The site on this target, a bacterial hydrogenase formation chaperone of the HypC/HybG/HupF family, poses a problem of mixed chemistry. Acidic side chains, polar amides and exposed hydrophobic groups lie close together on its strands and loops, so an antibody Fv has to cover the greasy parts while leaving the polar ones with partners. Every structure here is a prediction, and every verdict on binding is computed from those structures rather than measured.

The target sequence is: MCLAIPMKVIEVKEETAKVECEGIIRDVNIQFLKGVKKGDYLIIHAGIAIEKLDKKEAEKTLRIIKNEIYR

The starting Fv is: VH: EVQLQQSGAELVKPGASVKLSCTASGFTITGLLIHWVKQRPEKGLEWIGRIRPKDGDTKYDPKFQDKATITADTSSNTAYLQLSSLTSEDTAVYYCAGQDKSNSVYWGQGTTLTVSS VL: DIQMTQSPASLSASVGETVTITCRASGNITYFLAWYQQKQGKSPQLLVYNANSLADGVPSRFSGSGSGTQYSLKINSLQPEDFGSYYCQHTARYPQTFGGGTKLEIK

Modelled complex:
Amino acid sequence: MCLAIPMKVIEVKEETAKVECEGIIRDVNIQFLKGVKKGDYLIIHAGIAIEKLDKKEAEKTLRIIKNEIYR
Amino acid sequence: EVQLQQSGAELVKPGASVKLSCTASGFTITGLLIHWVKQRPEKGLEWIGRIRPKDGDTKYDPKFQDKATITADTSSNTAYLQLSSLTSEDTAVYYCAGQDKSNSVYWGQGTTLTVSS
Amino acid sequence: DIQMTQSPASLSASVGETVTITCRASGNITYFLAWYQQKQGKSPQLLVYNANSLADGVPSRFSGSGSGTQYSLKINSLQPEDFGSYYCQHTARYPQTFGGGTKLEIK
Repeated sequence: MCLAIPMKVIEVKEETAKVECEGIIRDVNIQFLKGVKKGDYLIIHAGIAIEKLDKKEAEKTLRIIKNEIYR
Repeated sequence: EVQLQQSGAELVKPGASVKLSCTASGFTITGLLIHWVKQRPEKGLEWIGRIRPKDGDTKYDPKFQDKATITADTSSNTAYLQLSSLTSEDTAVYYCAGQDKSNSVYWGQGTTLTVSS
Repeated sequence: DIQMTQSPASLSASVGETVTITCRASGNITYFLAWYQQKQGKSPQLLVYNANSLADGVPSRFSGSGSGTQYSLKINSLQPEDFGSYYCQHTARYPQTFGGGTKLEIK
């Protein structure tokens, strides 16, 4: 089972957003979600934001991934 | 497989209203964005608007804002395009297109609308 | 509103040739561009999304490219089933406008 990596929203325009993880920035479509704001964490598939994650849960997930890398 | 079945051809008089339907099968419409597109004979495609059926949010091209109303009924898995105050300029084929979260797009077969006195 | 200028409006080519269709956007659309094929009497079908991603089932002789305001659809080694009309569409903002189309005819 692949775990999707949360991407942080750094900019929002109408129905698109720029998201970032580990310095990598992507432009994504947010048409399926409502209320996306800067600082939200999103799951991306095929250039589309498919889910908005709880901020604390996303940050926990990112810490787990980071710890696996340095273990 | 997702399929979109549109309602049959319509012949209507100027000034009337019409409501076109687009029913999904093989998928629930709450997982789609439903777009409506107009194509007049020998003309290109014109984007009318879209609905997000999950919460009913709509967006329209401003030139269709006073002409078109897009709705959805999730219990019947159907989206609708209502066109009001019909004129000869509304004579066209109308398509619905469903976009899923994998960036796949499924088109209905089109509904021919003829506005004639 | 972003306007899409598609060229050429019509194009004649022979089976086996390679053709390129272009779309220019009046503002930056950051890869939010799709290409559609429409055969006579049929509904449009998606060929390319996000400028350069092939939709499922689309032959690899089709490819999309471009960035910013300039985008292209390339069709290598034309087949008889490739003749028809082609449209670009941006999806960067509302309204999500189409280009004027390109009719690809057999020479």

Numbering is sequential along each chain rather than by an antibody scheme, and binder residues are marked VH or VL. Each variant is built on and compared with the best design so far, the parent sequence.

We begin with VH G31->V + VH L33->F + VL Y49->V. VH L33 in CDR-H1 packs against target Q31 and F32, while VH G31 grazes target F32 and the framework residue VL Y49 grazes target A46. If these substitutions are applied, predicted binding goes down sharply, and the parent sequence stays. No reliable pose emerges, so there are no new contacts to read. The larger CDR-H1 side chains may crowd target F32, but the lost tyrosine could also matter.

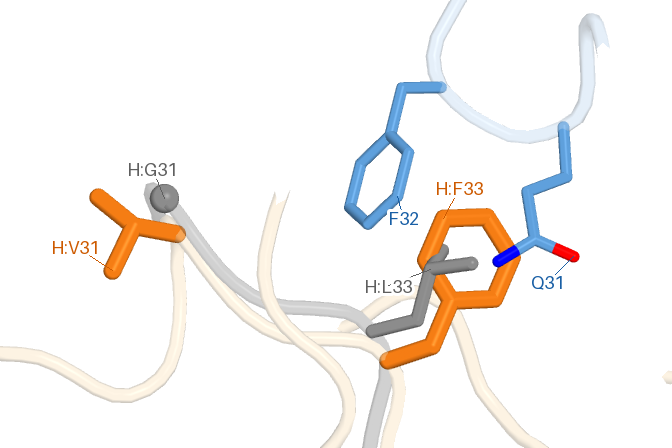
VH L33->F and VH G31->V beside target Q31 and F32, with old side chains in gray, new ones in orange and target residues in blue. In every panel, a dashed line is a polar contact in that particular model; some don't hold up in repeat predictions, and the text doesn't count them.

The next variant is VH L32->V + VH R50->K + VH S104->N. VH R50 in CDR-H2 forms a salt bridge with target E15, VH L32 brushes target F32, and VH S104 has no lasting contact. Swapped into the parent sequence, the set boosts predicted binding, and all three are carried forward. VH K50 keeps the salt bridge and adds a hydrogen bond to target Q31, the other two positions stay peripheral, and VH S102 loses its hydrogen bond to target H45. One ammonium group serving two partners is appealing chemistry, but this variant cannot assign the credit.

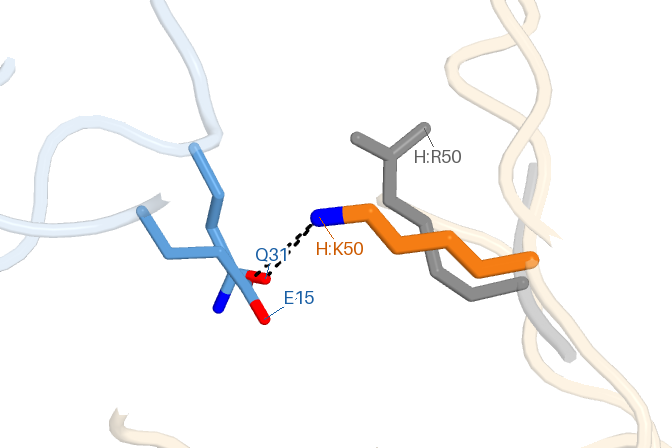
VH R50->K with target E15 and Q31.

Here VH L33->E + VH N103->D + VL Y94->R is examined. VH L33 lies against target Q31 and F32, and VH N103 in CDR-H3 hydrogen-bonds to the backbone of target A46 and packs against target I48. VL Y94 in CDR-L3 rests on target E15 and hydrogen-bonds to it and, through backbone, to target E14. Modelled binding is greatly diminished, and the set is dropped. The complex cannot be placed with confidence. I suspect the carboxylates, since both arrive beside hydrophobic side chains and aspartate lacks the amide donor of asparagine.

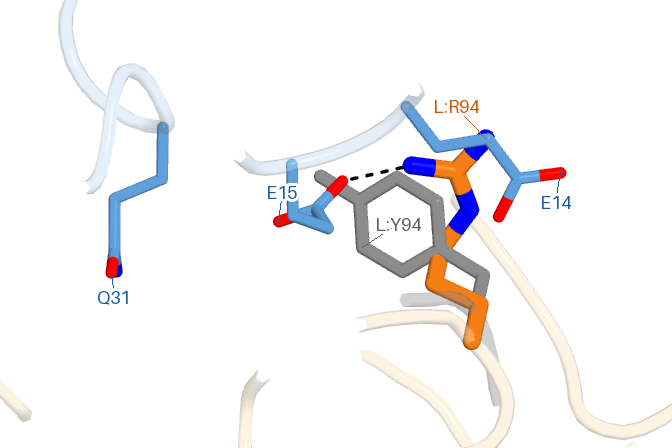
VL Y94->R with target E14, E15 and Q31.

VL F32->E + VL R93->S changes two light-chain loops. The ring of VL F32 in CDR-L1 spans target T16, D27, V28 and N29, and VL R93 in CDR-L3 leans on target E14. If the pair is introduced, binding is expected to fall steeply, so the parent sequence is kept. Again there is no dependable pose. Glutamate would plausibly give up the broad packing of the ring while bringing negative charge toward target D27.

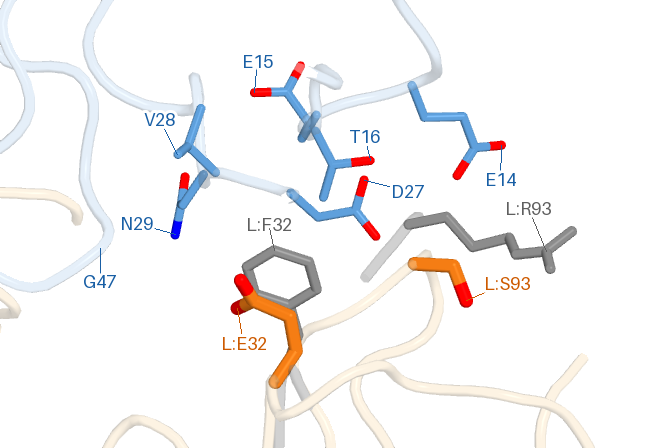
VL F32->E and VL R93->S near target E14, T16, D27, V28 and N29.

In VL Y31->W + VL F32->L + VL R93->V, the same two contacts are altered along with VL Y31, which packs against target D27 and hydrogen-bonds to its backbone. Placed in the parent sequence, these substitutions severely impair predicted binding and are discarded. The model finds no convincing arrangement. Hydrophobicity alone may be insufficient at VL 32, where leucine lacks a flat face, although either companion substitution could be responsible.

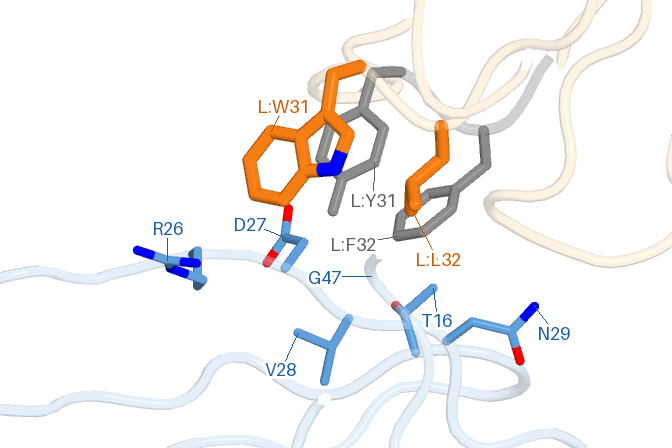
VL F32->L and VL Y31->W near target T16, D27, V28 and N29.

Now VL R93->H is examined alone, replacing the arginine that packs against target E14. Computed binding is enhanced, and this becomes the parent sequence. The histidine keeps that packing and adds a hydrogen bond to target E14, while neighbouring VL Y94 loses its packing and hydrogen bond with target E15. The gain belongs to this substitution, perhaps because a compact polar ring fits here better than a long, flexible cation.

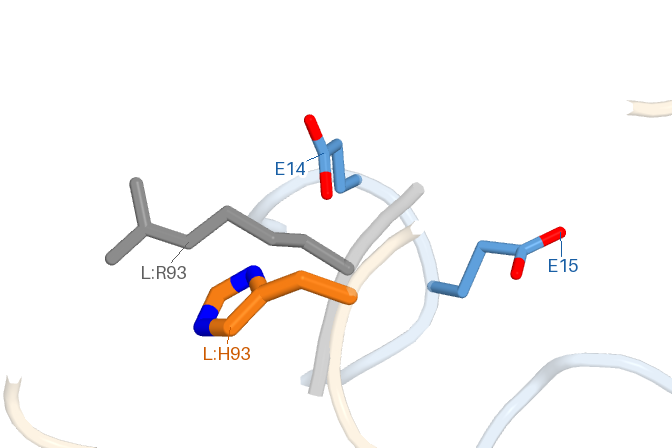
VL R93->H with target E14 and E15.

Next comes VH D100->G + VL Y31->W + VL Y94->E. VH D100 in CDR-H3 skims target F32 and I48, VL Y31 holds target D27, and VL Y94 now only brushes target E14 and E15. If all three are applied, predicted binding drops a long way, and none is retained. VH G100 remains marginal, and VL W31 hardly reaches target D27, with the hydrogen bond gone. VL E94 makes a backbone hydrogen bond to target E14 but packs against target E15, like charge beside like. That repulsion and the loosened CDR-L1 contact are both plausible causes.

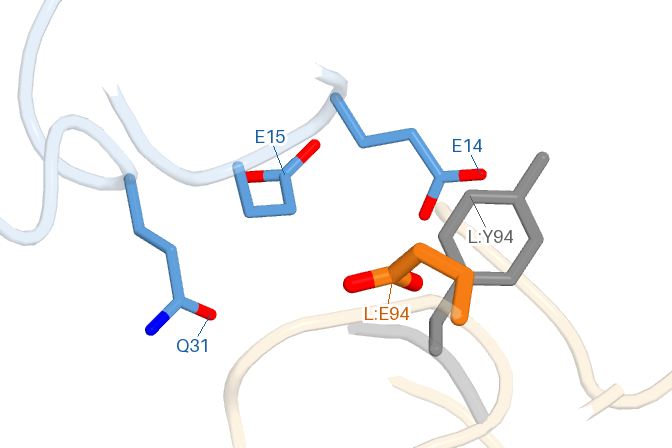
VL Y94->E with target E14 and E15.

VH V32->E + VH K59->R + VH K101->H touches every heavy-chain CDR. VH V32 and VH K59 make glancing contact with target F32 and E15 respectively, and VH K101 packs against target F32 and I50. Swapped in, the combination impairs modelled binding, so the parent sequence stands. Yet VH R59 gains a salt bridge to target E15, VH H101 adds target I48 to the existing packing, and VH E32 stays at the margin. These contacts do not explain the loss.

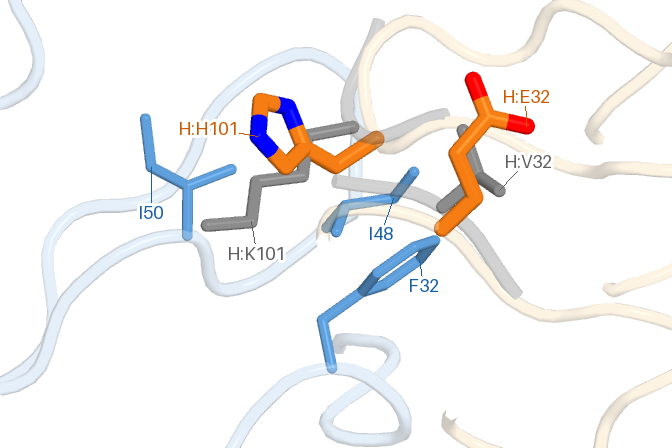
VH K101->H and VH V32->E near target F32, I48 and I50.

Consider VL F32->R + VL H93->K, which replaces the ring covering target T16, D27, V28 and N29 and the histidine bonded to target E14. Predicted binding is heavily diminished, and the pair is set aside. No trustworthy pose is found, so adding cations near the target's acids is evidently not enough. Three different replacements of VL F32 have now ended this way, which suggests that the ring matters, though each came with a change at VL 93.

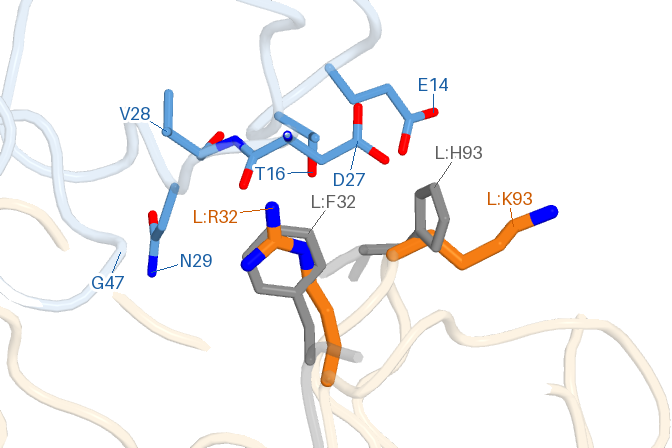
VL F32->R and VL H93->K near target E14, T16, D27, V28 and N29.

The following variant is VH D100->Y + VH S102->T + VL Y31->M. VH D100 lightly touches target F32 and I48, VH S102 lightly touches target H45, and VL Y31 packs and hydrogen-bonds at target D27. If these are made, computed binding goes down markedly, and the parent sequence is unchanged. VH Y100 gains nothing, and neither VH T102 nor VL M31 keeps a steady contact. VL T30 also leaves target D27, and VL H93 loses its bond to target E14. As with tryptophan, replacing VL Y31 appears to loosen this edge, although VH D100 changes in both variants that yield a pose.

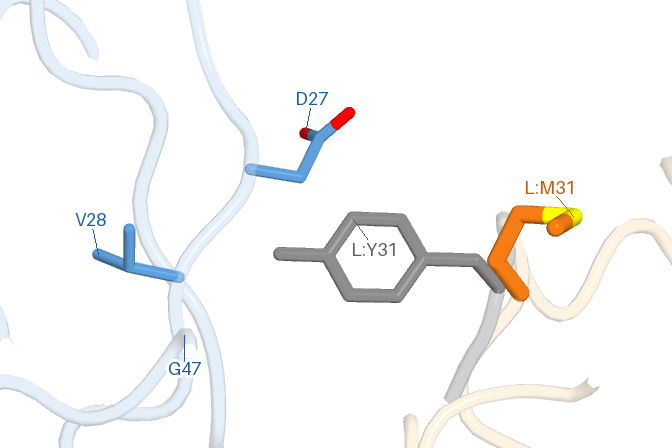
VL Y31->M with target D27 and V28.

VL A92->V + VL Y94->R alters two lightly engaged CDR-L3 residues, the alanine just reaching target E15 and T16 and the tyrosine just reaching target E14 and E15. Introduced into the parent sequence, the pair boosts predicted binding, and both are kept. VL V92 packs against target E15, T16, N29 and Q31, whereas VL R94 only grazes target E14. The valine probably fills space that alanine left open, though it is not tested alone. The arginine is tolerated here, which makes the VH carboxylates likelier culprits in its earlier outing.

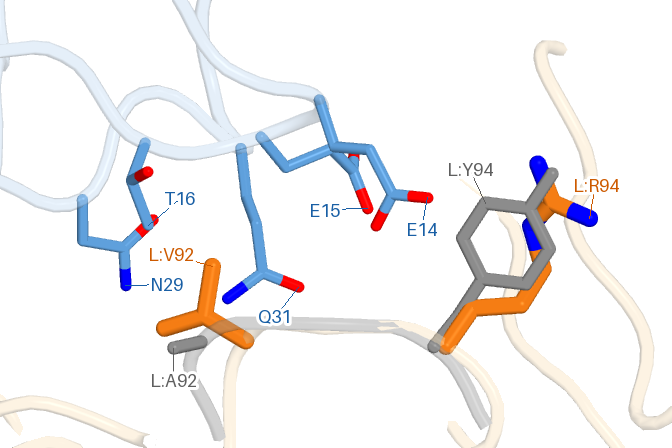
VL A92->V and VL Y94->R with target E14, E15, T16, N29 and Q31.

Here the reversion VH K50->R is examined, replacing the lysine that pairs with target E15 and Q31. Modelled binding is essentially unaffected, and lysine stays. Arginine keeps the salt bridge but not the bond to target Q31. Other contacts shuffle: VH R52 gains a hydrogen bond to the backbone of target L33 and VL H93 one to target T16, while VL F32 leaves target N29 and VL T91 loses its bond to target Q31. Either cation seems to serve, so the earlier gain cannot simply be credited to lysine.

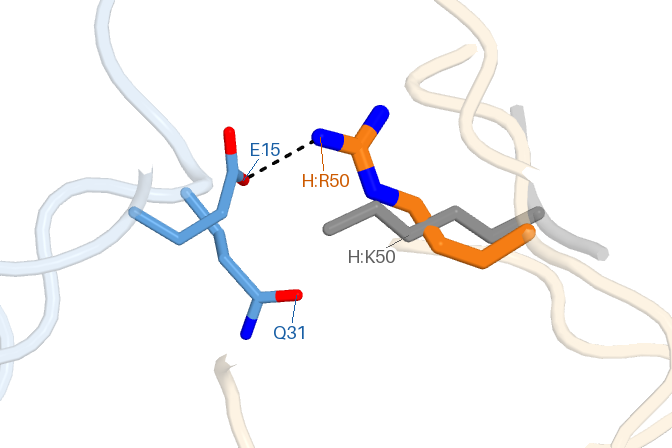
VH K50->R with target E15 and Q31.

VH V32->I enlarges a residue that only skims target F32. If it is applied, binding is predicted to stay about flat, and valine is retained. Isoleucine is just as peripheral, so the extra carbon presumably buries little. A new hydrogen bond from VH K101 to the backbone of target I50 brings no clear benefit.

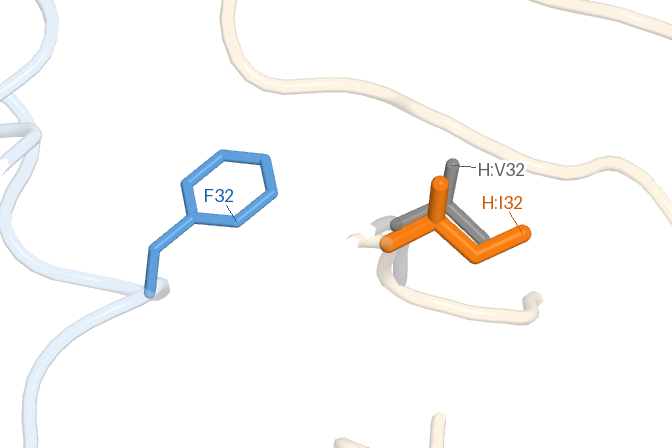
VH V32->I beside target F32.

VL V92->I makes the same enlargement where valine packs against target E15, T16, N29 and Q31. Swapped into the parent sequence, it does not appreciably alter expected binding and is not adopted. Isoleucine packs only against target T16. Either branched side chain appears acceptable, and the narrower contact carries no evident cost.

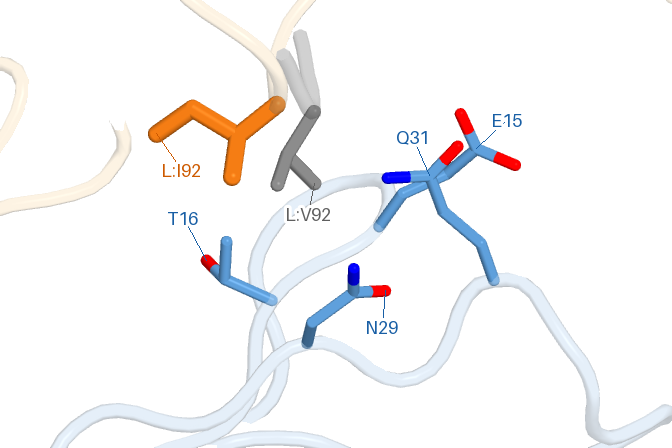
VL V92->I with target E15, T16, N29 and Q31.

With VH S102->A, we examine a CDR-H3 serine that by now has no steady partner. Predicted binding is practically unaffected, and serine remains. Alanine makes no lasting contact either, so the hydroxyl that once bonded to target H45 looks dispensable.

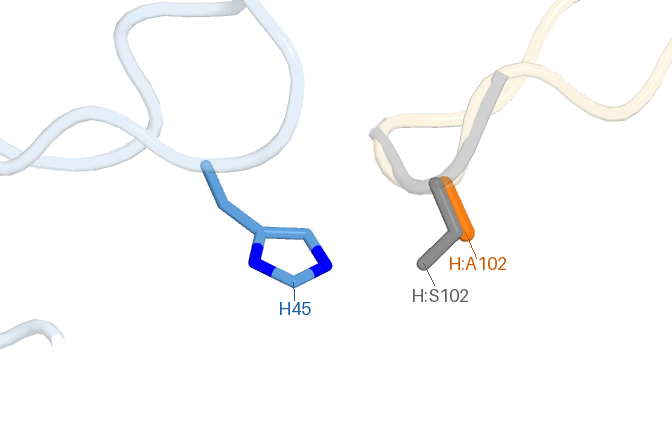
VH S102->A near target H45.

The best design overall carries VH L32->V + VH R50->K + VH S104->N + VL A92->V + VL R93->H + VL Y94->R. It is predicted to bind far better than the starting Fv, with a confidently modelled interface.

Its sequence is: VH: EVQLQQSGAELVKPGASVKLSCTASGFTITGVLIHWVKQRPEKGLEWIGKIRPKDGDTKYDPKFQDKATITADTSSNTAYLQLSSLTSEDTAVYYCAGQDKSNNVYWGQGTTLTVSS VL: DIQMTQSPASLSASVGETVTITCRASGNITYFLAWYQQKQGKSPQLLVYNANSLADGVPSRFSGSGSGTQYSLKINSLQPEDFGSYYCQHTVHRPQTFGGGTKLEIK

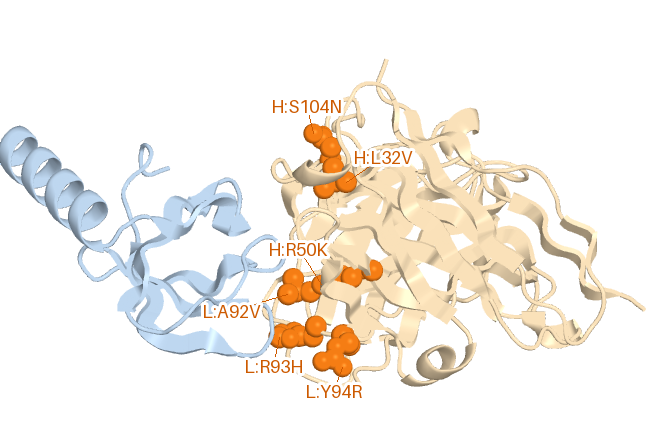
The final complex, with the target in pale blue, the binder in pale orange and side chains that differ from the start as orange spheres.

For this target, the predictions favor an aromatic pair in CDR-L1, with VL Y31 at target D27 and VL F32 across target T16, D27, V28 and N29. In CDR-L3 they favor a branched aliphatic residue at VL 92 and histidine at VL 93, which ends up against target T16. Target E15 is suited by lysine or arginine at VH 50, and target Q31 by hydrogen bonds from VH R52, VL T91 and VL Q96. The hydrophobic patch of target F32, I48 and I50 is covered by VH L33, R52, K101 and N103, with VH N103 and VL N50 bonding to the backbone of target A46. VH 32 and VH 102 accept conservative changes without benefit.

The predictions argue against replacing the CDR-L1 aromatics or VH L33, and against adding carboxylates near the target's acids or its hydrophobic patch, although VH D57 persists close to target E15. These warnings all come from combined substitutions, so they are firmer about regions than about single residues.